# Interface edits in a nanobody directed at a PilZ domain-containing protein

The starting design is a 115-residue nanobody modelled against a PilZ domain-containing protein from Qipengyuania. All structures and binding outcomes here come from computation, not experiment.

Target sequence: MTLQQRTFDRAASNLVIDCIVLRRRERAILCDISASGCRMELFDGFVQLGSTIIFELDERLAFAGEVVWTRGGEAGVQFTKPLPASIMTALEM

Starting nanobody: QVQLQESGGGLVQPGGSLRLSCAASGSGFSKYNLGWYRQPPGKQREWVATITSRGRTFYADSVKGRFAISRDNAKNTVYLQMNDLKPEDTAVYYCNAFRGRDNSWGQGTQVTVSS

Predicted starting complex, target first:
Amino acid sequence: MTLQQRTFDRAASNLVIDCIVLRRRERAILCDISASGCRMELFDGFVQLGSTIIFELDERLAFAGEVVWTRGGEAGVQFTKPLPASIMTALEM
Amino acid sequence: QVQLQESGGGLVQPGGSLRLSCAASGSGFSKYNLGWYRQPPGKQREWVATITSRGRTFYADSVKGRFAISRDNAKNTVYLQMNDLKPEDTAVYYCNAFRGRDNSWGQGTQVTVSS
């Protein structure tokens, strides 16, 4: 059973991923992912401009970004550093 | 914390429809975000659809327009209406409830779409 091997699930061009926002565990959908950033939406609630978000791929792989814009329920995220190849490979990019 | 039980799976011909149900026991159902995931034969589990505690819906691109997620808080139940089924929809379908650190899964129900 592989239901708990990862903290994210992939469906076509979108990624459902667990993340930490203001010390709370949340779940989000990410879109338009690149090495430098993405668009995101929390399944419940909103992020605020300037917030740091930690995205968790599994217990050993995580990456962080900052909210650089918000529009309705969506937010743009700039990663704190370009995603390394190990993370890009885990995302199958 | 909730406990989840799926039902409604079965064998169906391409183009057919099925409605999956997931009944929850425990408290606080209305506060949970609810989702459906599926695991096709020989593949990893993939996300299908989510309905939030406030009623917003999200769908994977592969099912958008064909599947509809809904919830009935009075019955502590989430549904997945699956229309225009295709052989690639064949999978074990899992119900998920998520809120903060609570992350509960059902046992799964098999959907088989014969070509």

Residues are numbered sequentially along each chain, not by an antibody scheme. The binder sits across several target strands and their adjoining loops. In its CDR2, Thr50, Thr52 and Phe58 gather around target Phe43, while Arg54 and Arg56 form salt bridges with target Asp44 and Glu41, respectively. Binder Tyr37, Asn96 and Asn103 hydrogen-bond to target Arg27, against which binder Phe98 also rests. Framework Trp47 covers target Val16 and Ile29.

1. With R56L, the nanobody is predicted to bind far more loosely than the starting design. Leucine cannot replace the salt bridge from this CDR2 arginine to target Glu41. No reliable pose emerges, so the importance of that charge pair is an inference.

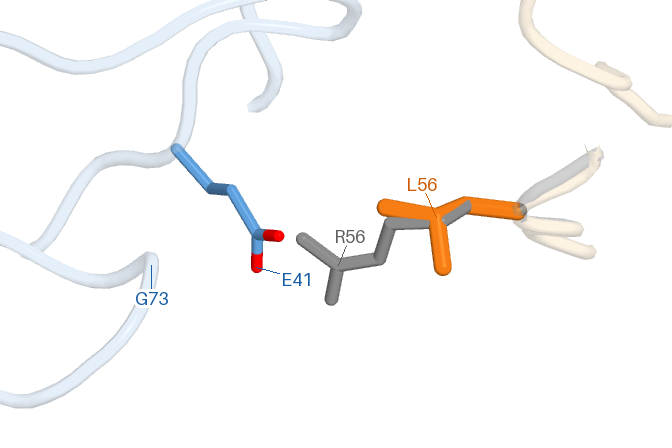
R56L laid onto the earlier pose, with the old side chain in gray, the new in orange, and target Glu41 and Gly73 in blue. Dashes in these pictures mark polar contacts in a single prediction; the description keeps to bonds found in a majority of the models.

2. The computed result for F98A is much weaker binding. The CDR3 phenylalanine lies against target Glu26 and Arg27, a surface that alanine's methyl group probably cannot cover. The variant cannot be placed with confidence.

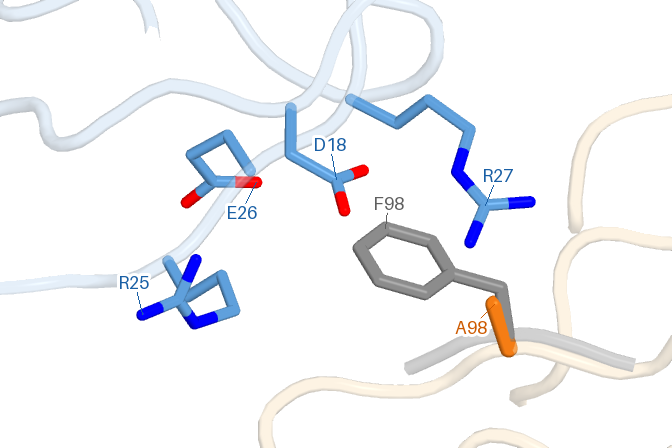
F98A laid onto the earlier pose, with target Arg25, Glu26 and Arg27.

3. For the F98S variant, predicted binding strength shrinks sharply. The pose is again uncertain. A small polar residue substitutes as poorly as a small nonpolar one, suggesting that the ring's broad contact with target Glu26 and Arg27 matters.

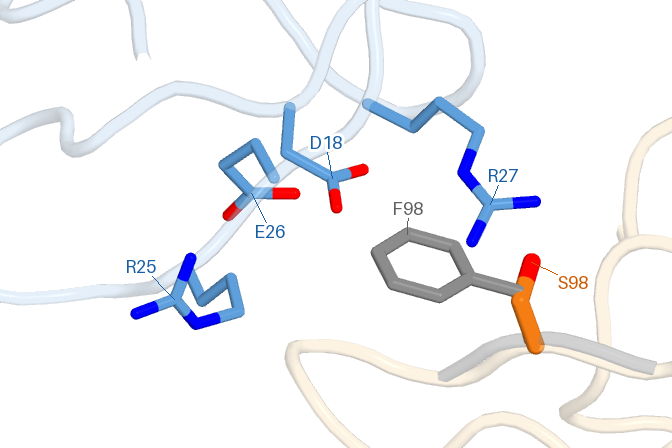
F98S laid onto the earlier pose, near target Glu26 and Arg27.

4. For R56H with G100Y, binding is expected to fall steeply. Histidine is shorter than arginine and mostly neutral, making it a poorer partner for target Glu41, while tyrosine adds bulk where the CDR3 glycine only grazes target Arg25. There is no dependable pose, and this round cannot separate the two effects.

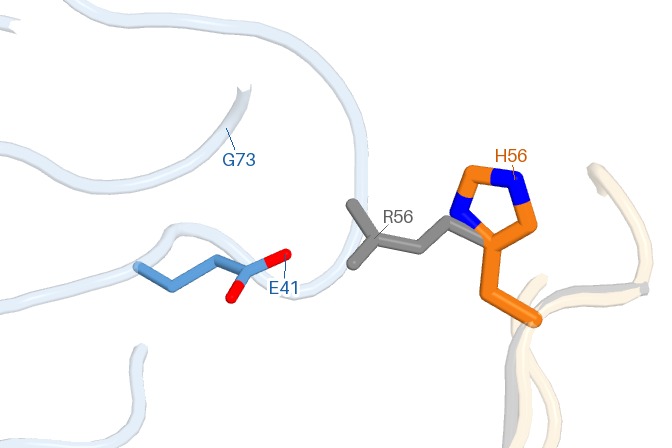
R56H laid onto the earlier pose, with target Glu41 and Gly73.

5. With N103D, the nanobody is predicted to bind more tightly. The hydrogen bond from this CDR3 position to target Arg27 becomes a salt bridge. Adding complementary charge at almost the same size apparently outweighs the loss of binder Tyr37's hydrogen bond to that arginine. This variant becomes the best design so far.

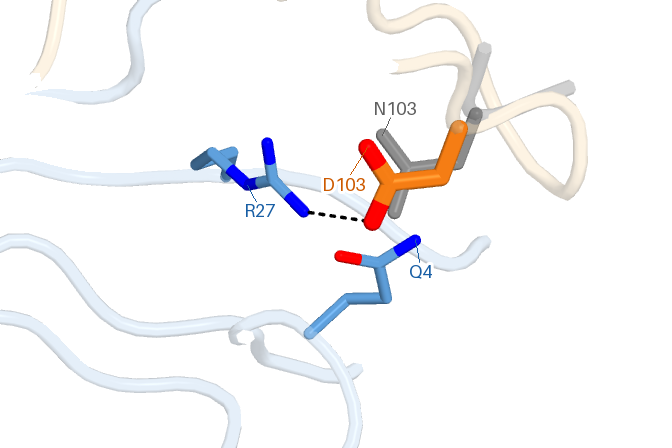
N103D with target Gln4 and Arg27.

6. Computation gives much weaker binding for R56H, now made alone on the best design so far. The arginine that pairs with target Glu41 is gone, and no trustworthy pose remains. As with leucine, the likely deficit is a positive charge with sufficient reach.

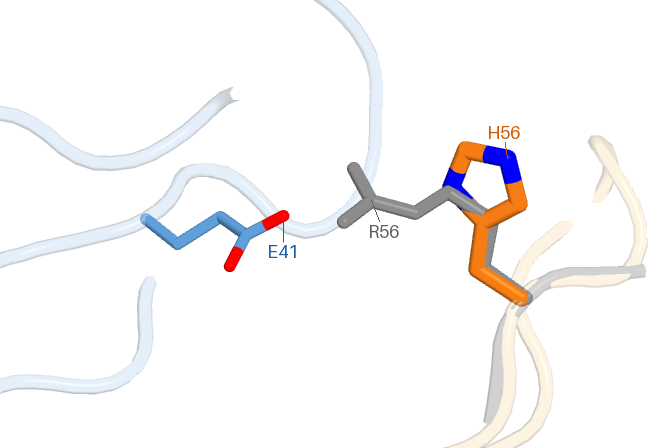
R56H laid onto the earlier pose, beside target Glu41.

7. For the variant combining F58Y and F98Y, predicted binding strength grows greatly. The pose shifts. Binder Tyr58 stays against target Ile29 and Glu41, exchanges Phe43 for Cys31, and gains a hydrogen bond to Glu41. Binder Tyr98 meets target Phe43 as well as Arg27, and binder Arg54 gains a salt bridge to target Glu41 and a hydrogen bond to the Leu42 backbone. Tyrosine plausibly suits this mixed surface by offering both a ring and a hydroxyl, although neither edit can be credited separately. Both are carried forward.

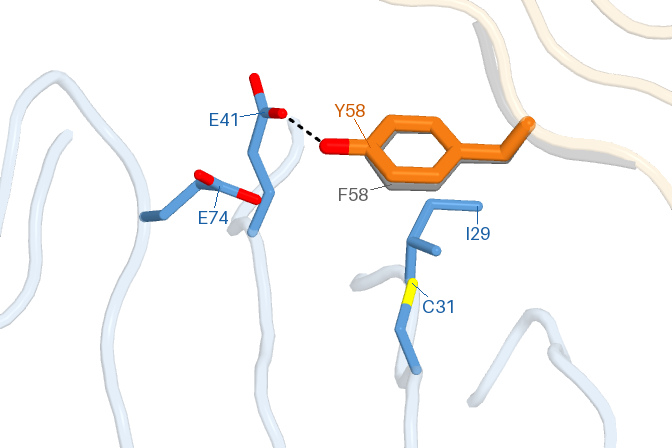
F58Y with the old binder laid onto the new pose, among target Ile29, Cys31, Glu41 and Glu74.

8. For Y58F with Y98N, binding is expected to fall far below that of the best design so far. The pose moves again, and binder Phe58 lacks the hydrogen bond to target Glu41. Binder Asn98 still touches target Arg27 but no longer reaches Phe43. Either loss could contribute.

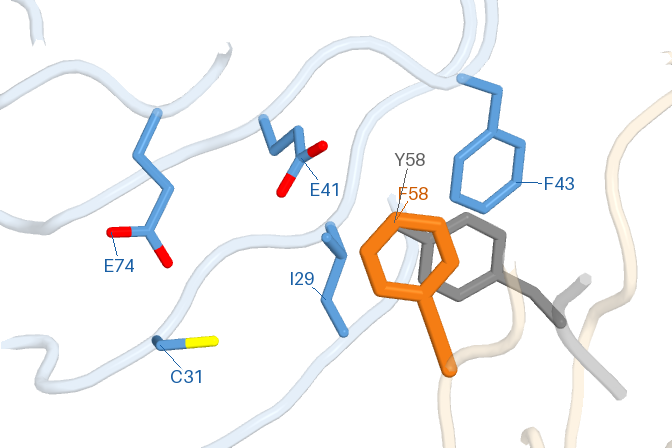
Y58F among target Ile29, Cys31, Glu41 and Phe43.

9. With N33F, the nanobody is predicted to bind more loosely. This CDR1 asparagine rests on target Phe43 and hydrogen-bonds to Asp44. Phenylalanine contacts target Leu42 and Phe43 but cannot make that bond, and binder Arg54 loses its hydrogen bonds to the target backbone at Leu42 and Gly45. New bonds to target Arg27 apparently do not compensate.

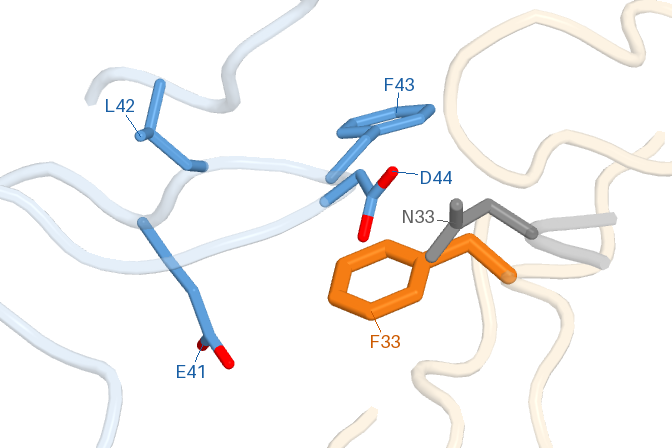
N33F beside target Leu42, Phe43 and Asp44.

10. The computed result for Y58F with Y59G is weaker binding. Binder residue 58 keeps target Ile29 but loses Cys31 and Glu41. Its CDR2 neighbour, now glycine, loses a backbone hydrogen bond to target Asn14, perhaps through greater flexibility. The cost of each edit is unresolved.

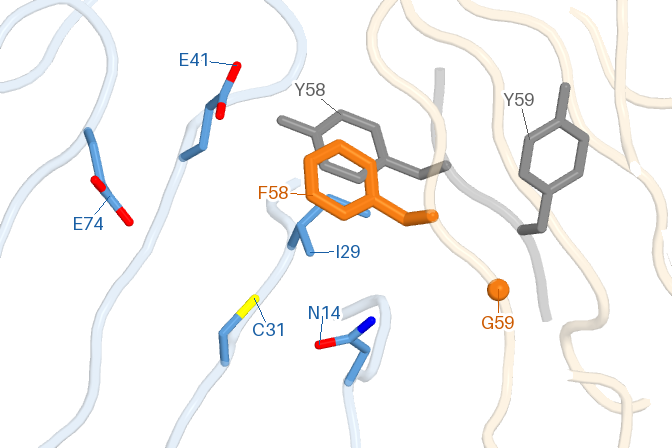
Y58F and Y59G with target Asn14, Ile29, Cys31 and Glu41.

11. For the Y59F variant, predicted binding strength persists at about the same level. The backbone hydrogen bond to target Asn14 survives, although binder Asp61 loses a bond to target Ser13. The hydroxyl at position 59 appears dispensable, but the edit is not retained.

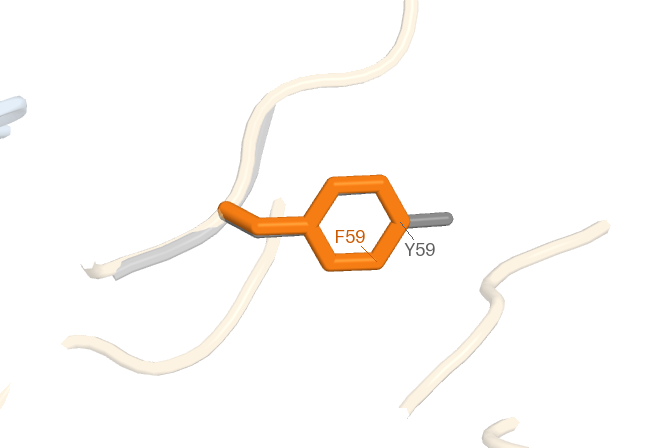
Y59F, with no target residue close enough to be drawn.

12. For D103Q, binding is expected to fall. Neutral glutamine reduces the salt bridge with target Arg27 to a hydrogen bond, and binder Arg54 loses its bond to the backbone of target Gly45. Together with round 5, this points to a preference for negative charge at position 103.

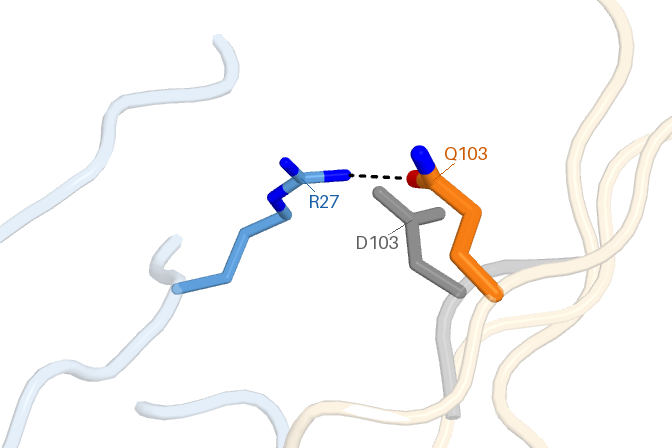
D103Q beside target Arg27.

13. With S53N and D103N, the nanobody is predicted to bind far more loosely. In CDR2, residue 53 only brushes the target near Phe43, before and after, while residue 103 trades its salt bridge with target Arg27 for a hydrogen bond. Round 5 implicates the lost charge, but the contacts do not explain why the drop is so large.

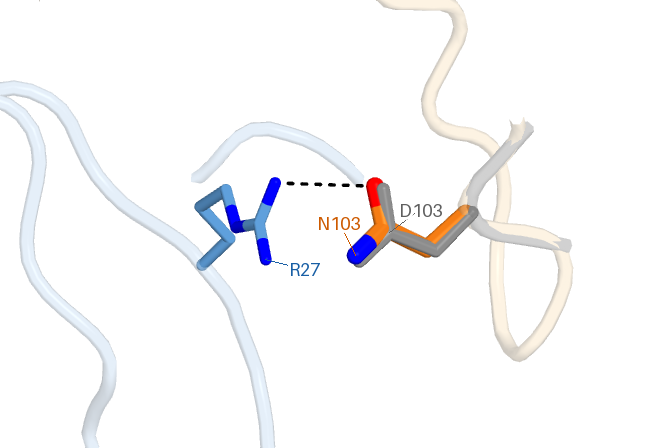
D103N beside target Arg27.

14. Computation gives tighter binding for T52I. Threonine at this CDR2 position scarcely reaches target Glu41, whereas the larger isoleucine packs against it, probably filling spare space. Binder Arg54 also gains contact with target Phe46, and binder Tyr58 a hydrogen bond to target Glu74. The edit joins the best design so far.

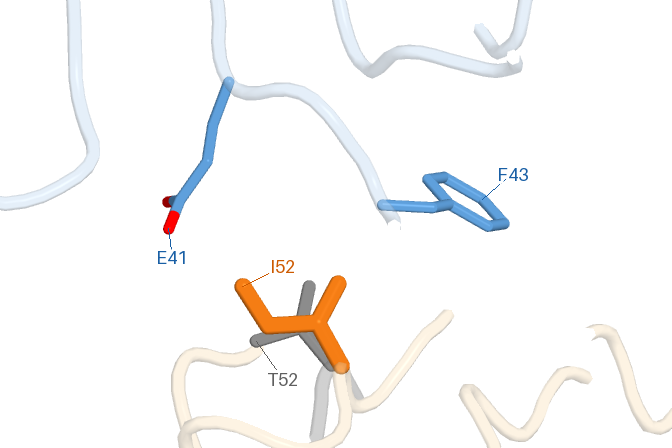
T52I with target Glu41 and Phe43.

15. For the R54K variant, predicted binding strength is essentially unchanged. Lysine preserves the salt bridge to target Glu41, the hydrogen bond to the Leu42 backbone and the contact with Phe46, and also bonds to the Gly45 backbone. Either long, positive side chain seems to serve, and arginine stays.

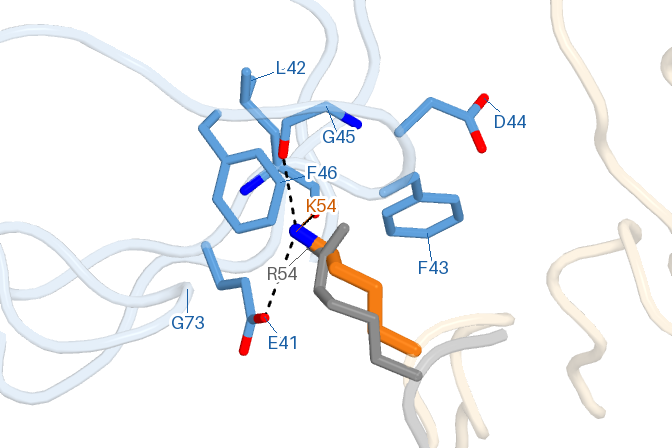
R54K among target Glu41, Leu42, Gly45 and Phe46.

16. For N33F with Y59F, binding is expected to fall sharply. Binder Phe33 touches target Phe43 and Asp44, but the hydrogen bonds to Asp44 from both residue 33 and the backbone of binder Gly100 disappear. Binder Phe59 keeps its backbone bond to target Asn14. The single edits in rounds 9 and 11 make N33F the likelier cause, though both preceded T52I.

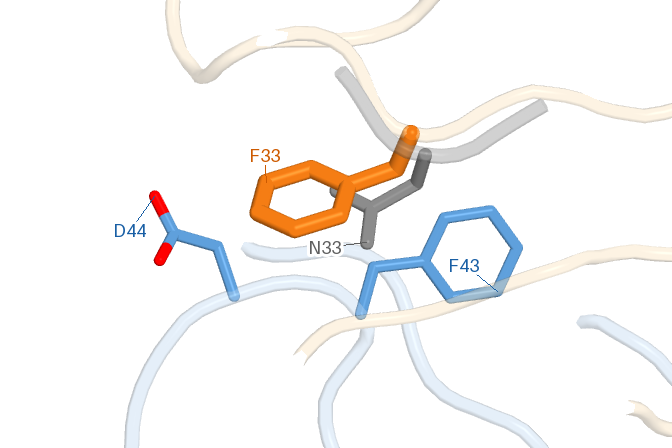
N33F beside target Phe43 and Asp44.

17. With N33K, the nanobody is predicted to bind much more loosely. Lysine stays against target Phe43, bonds to its backbone and replaces the hydrogen bond to Asp44 with a salt bridge, while binder Arg56 loses its packing against target Glu41. These mostly favorable contacts do not account for the result.

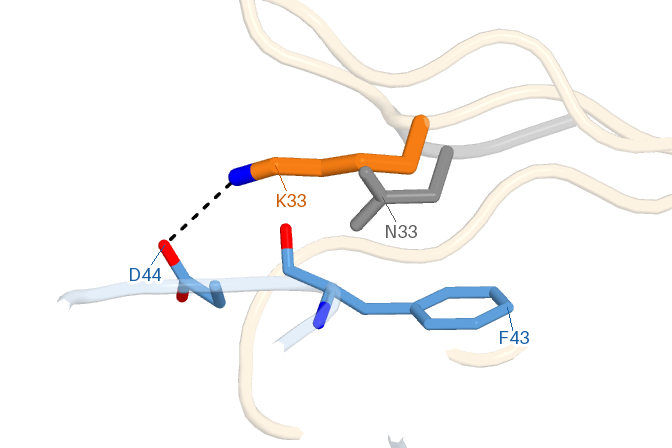
N33K beside target Phe43 and Asp44.

18. The computed result for R54Q with Y98S is far weaker binding. Glutamine removes a charge that pairs with target Glu41, and serine removes the ring lying against target Arg27 and Phe43. No credible pose is found. Serine at position 98 was already costly in round 3, so the effect of R54Q itself remains unknown.

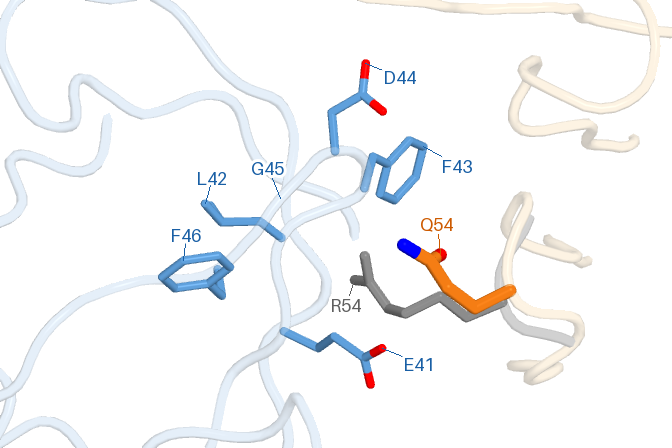
R54Q with target Glu41, Leu42 and Phe46.

The best design overall is that of round 14, carrying T52I, F58Y, F98Y and N103D. Its interface is modelled with confidence, and it is predicted to bind far more tightly than the starting design.

Final nanobody: QVQLQESGGGLVQPGGSLRLSCAASGSGFSKYNLGWYRQPPGKQREWVATIISRGRTYYADSVKGRFAISRDNAKNTVYLQMNDLKPEDTAVYYCNAYRGRDDSWGQGTQVTVSS

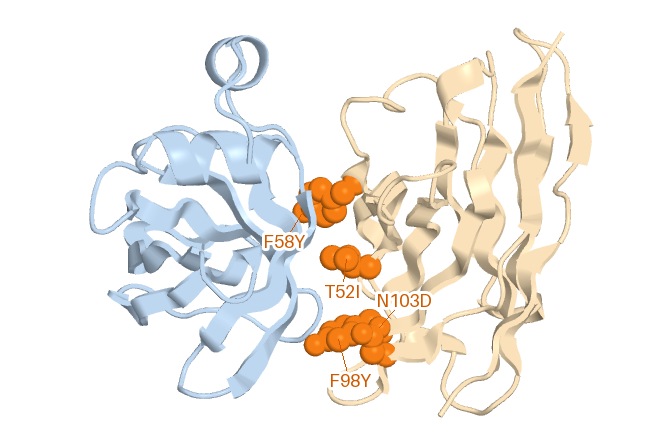
The final complex, with the target in pale blue, the binder in pale orange and the side chains that differ from the start as orange spheres.

The predictions favor a binder that surrounds target Glu41 with CDR2 side chains: arginine at 56, arginine or lysine at 54, and isoleucine at 52. Target Arg27 is best met by aspartate at 103. Tyrosines at 58 and 98 are favored as a pair, the first covering target Ile29 and Cys31 while hydrogen-bonding to Glu41 and Glu74, the second spanning Arg27 and Phe43. A compact, polar asparagine at 33 suits target Phe43 and Asp44. Binder Trp47 and Thr50, never varied, supply further packing, and position 59 bonds through its backbone with either tyrosine or phenylalanine.

The same predictions argue against leucine or histidine at 56, small side chains at 98, neutral amides at 103, and phenylalanine or lysine at 33, even when the replacement appears to gain contacts.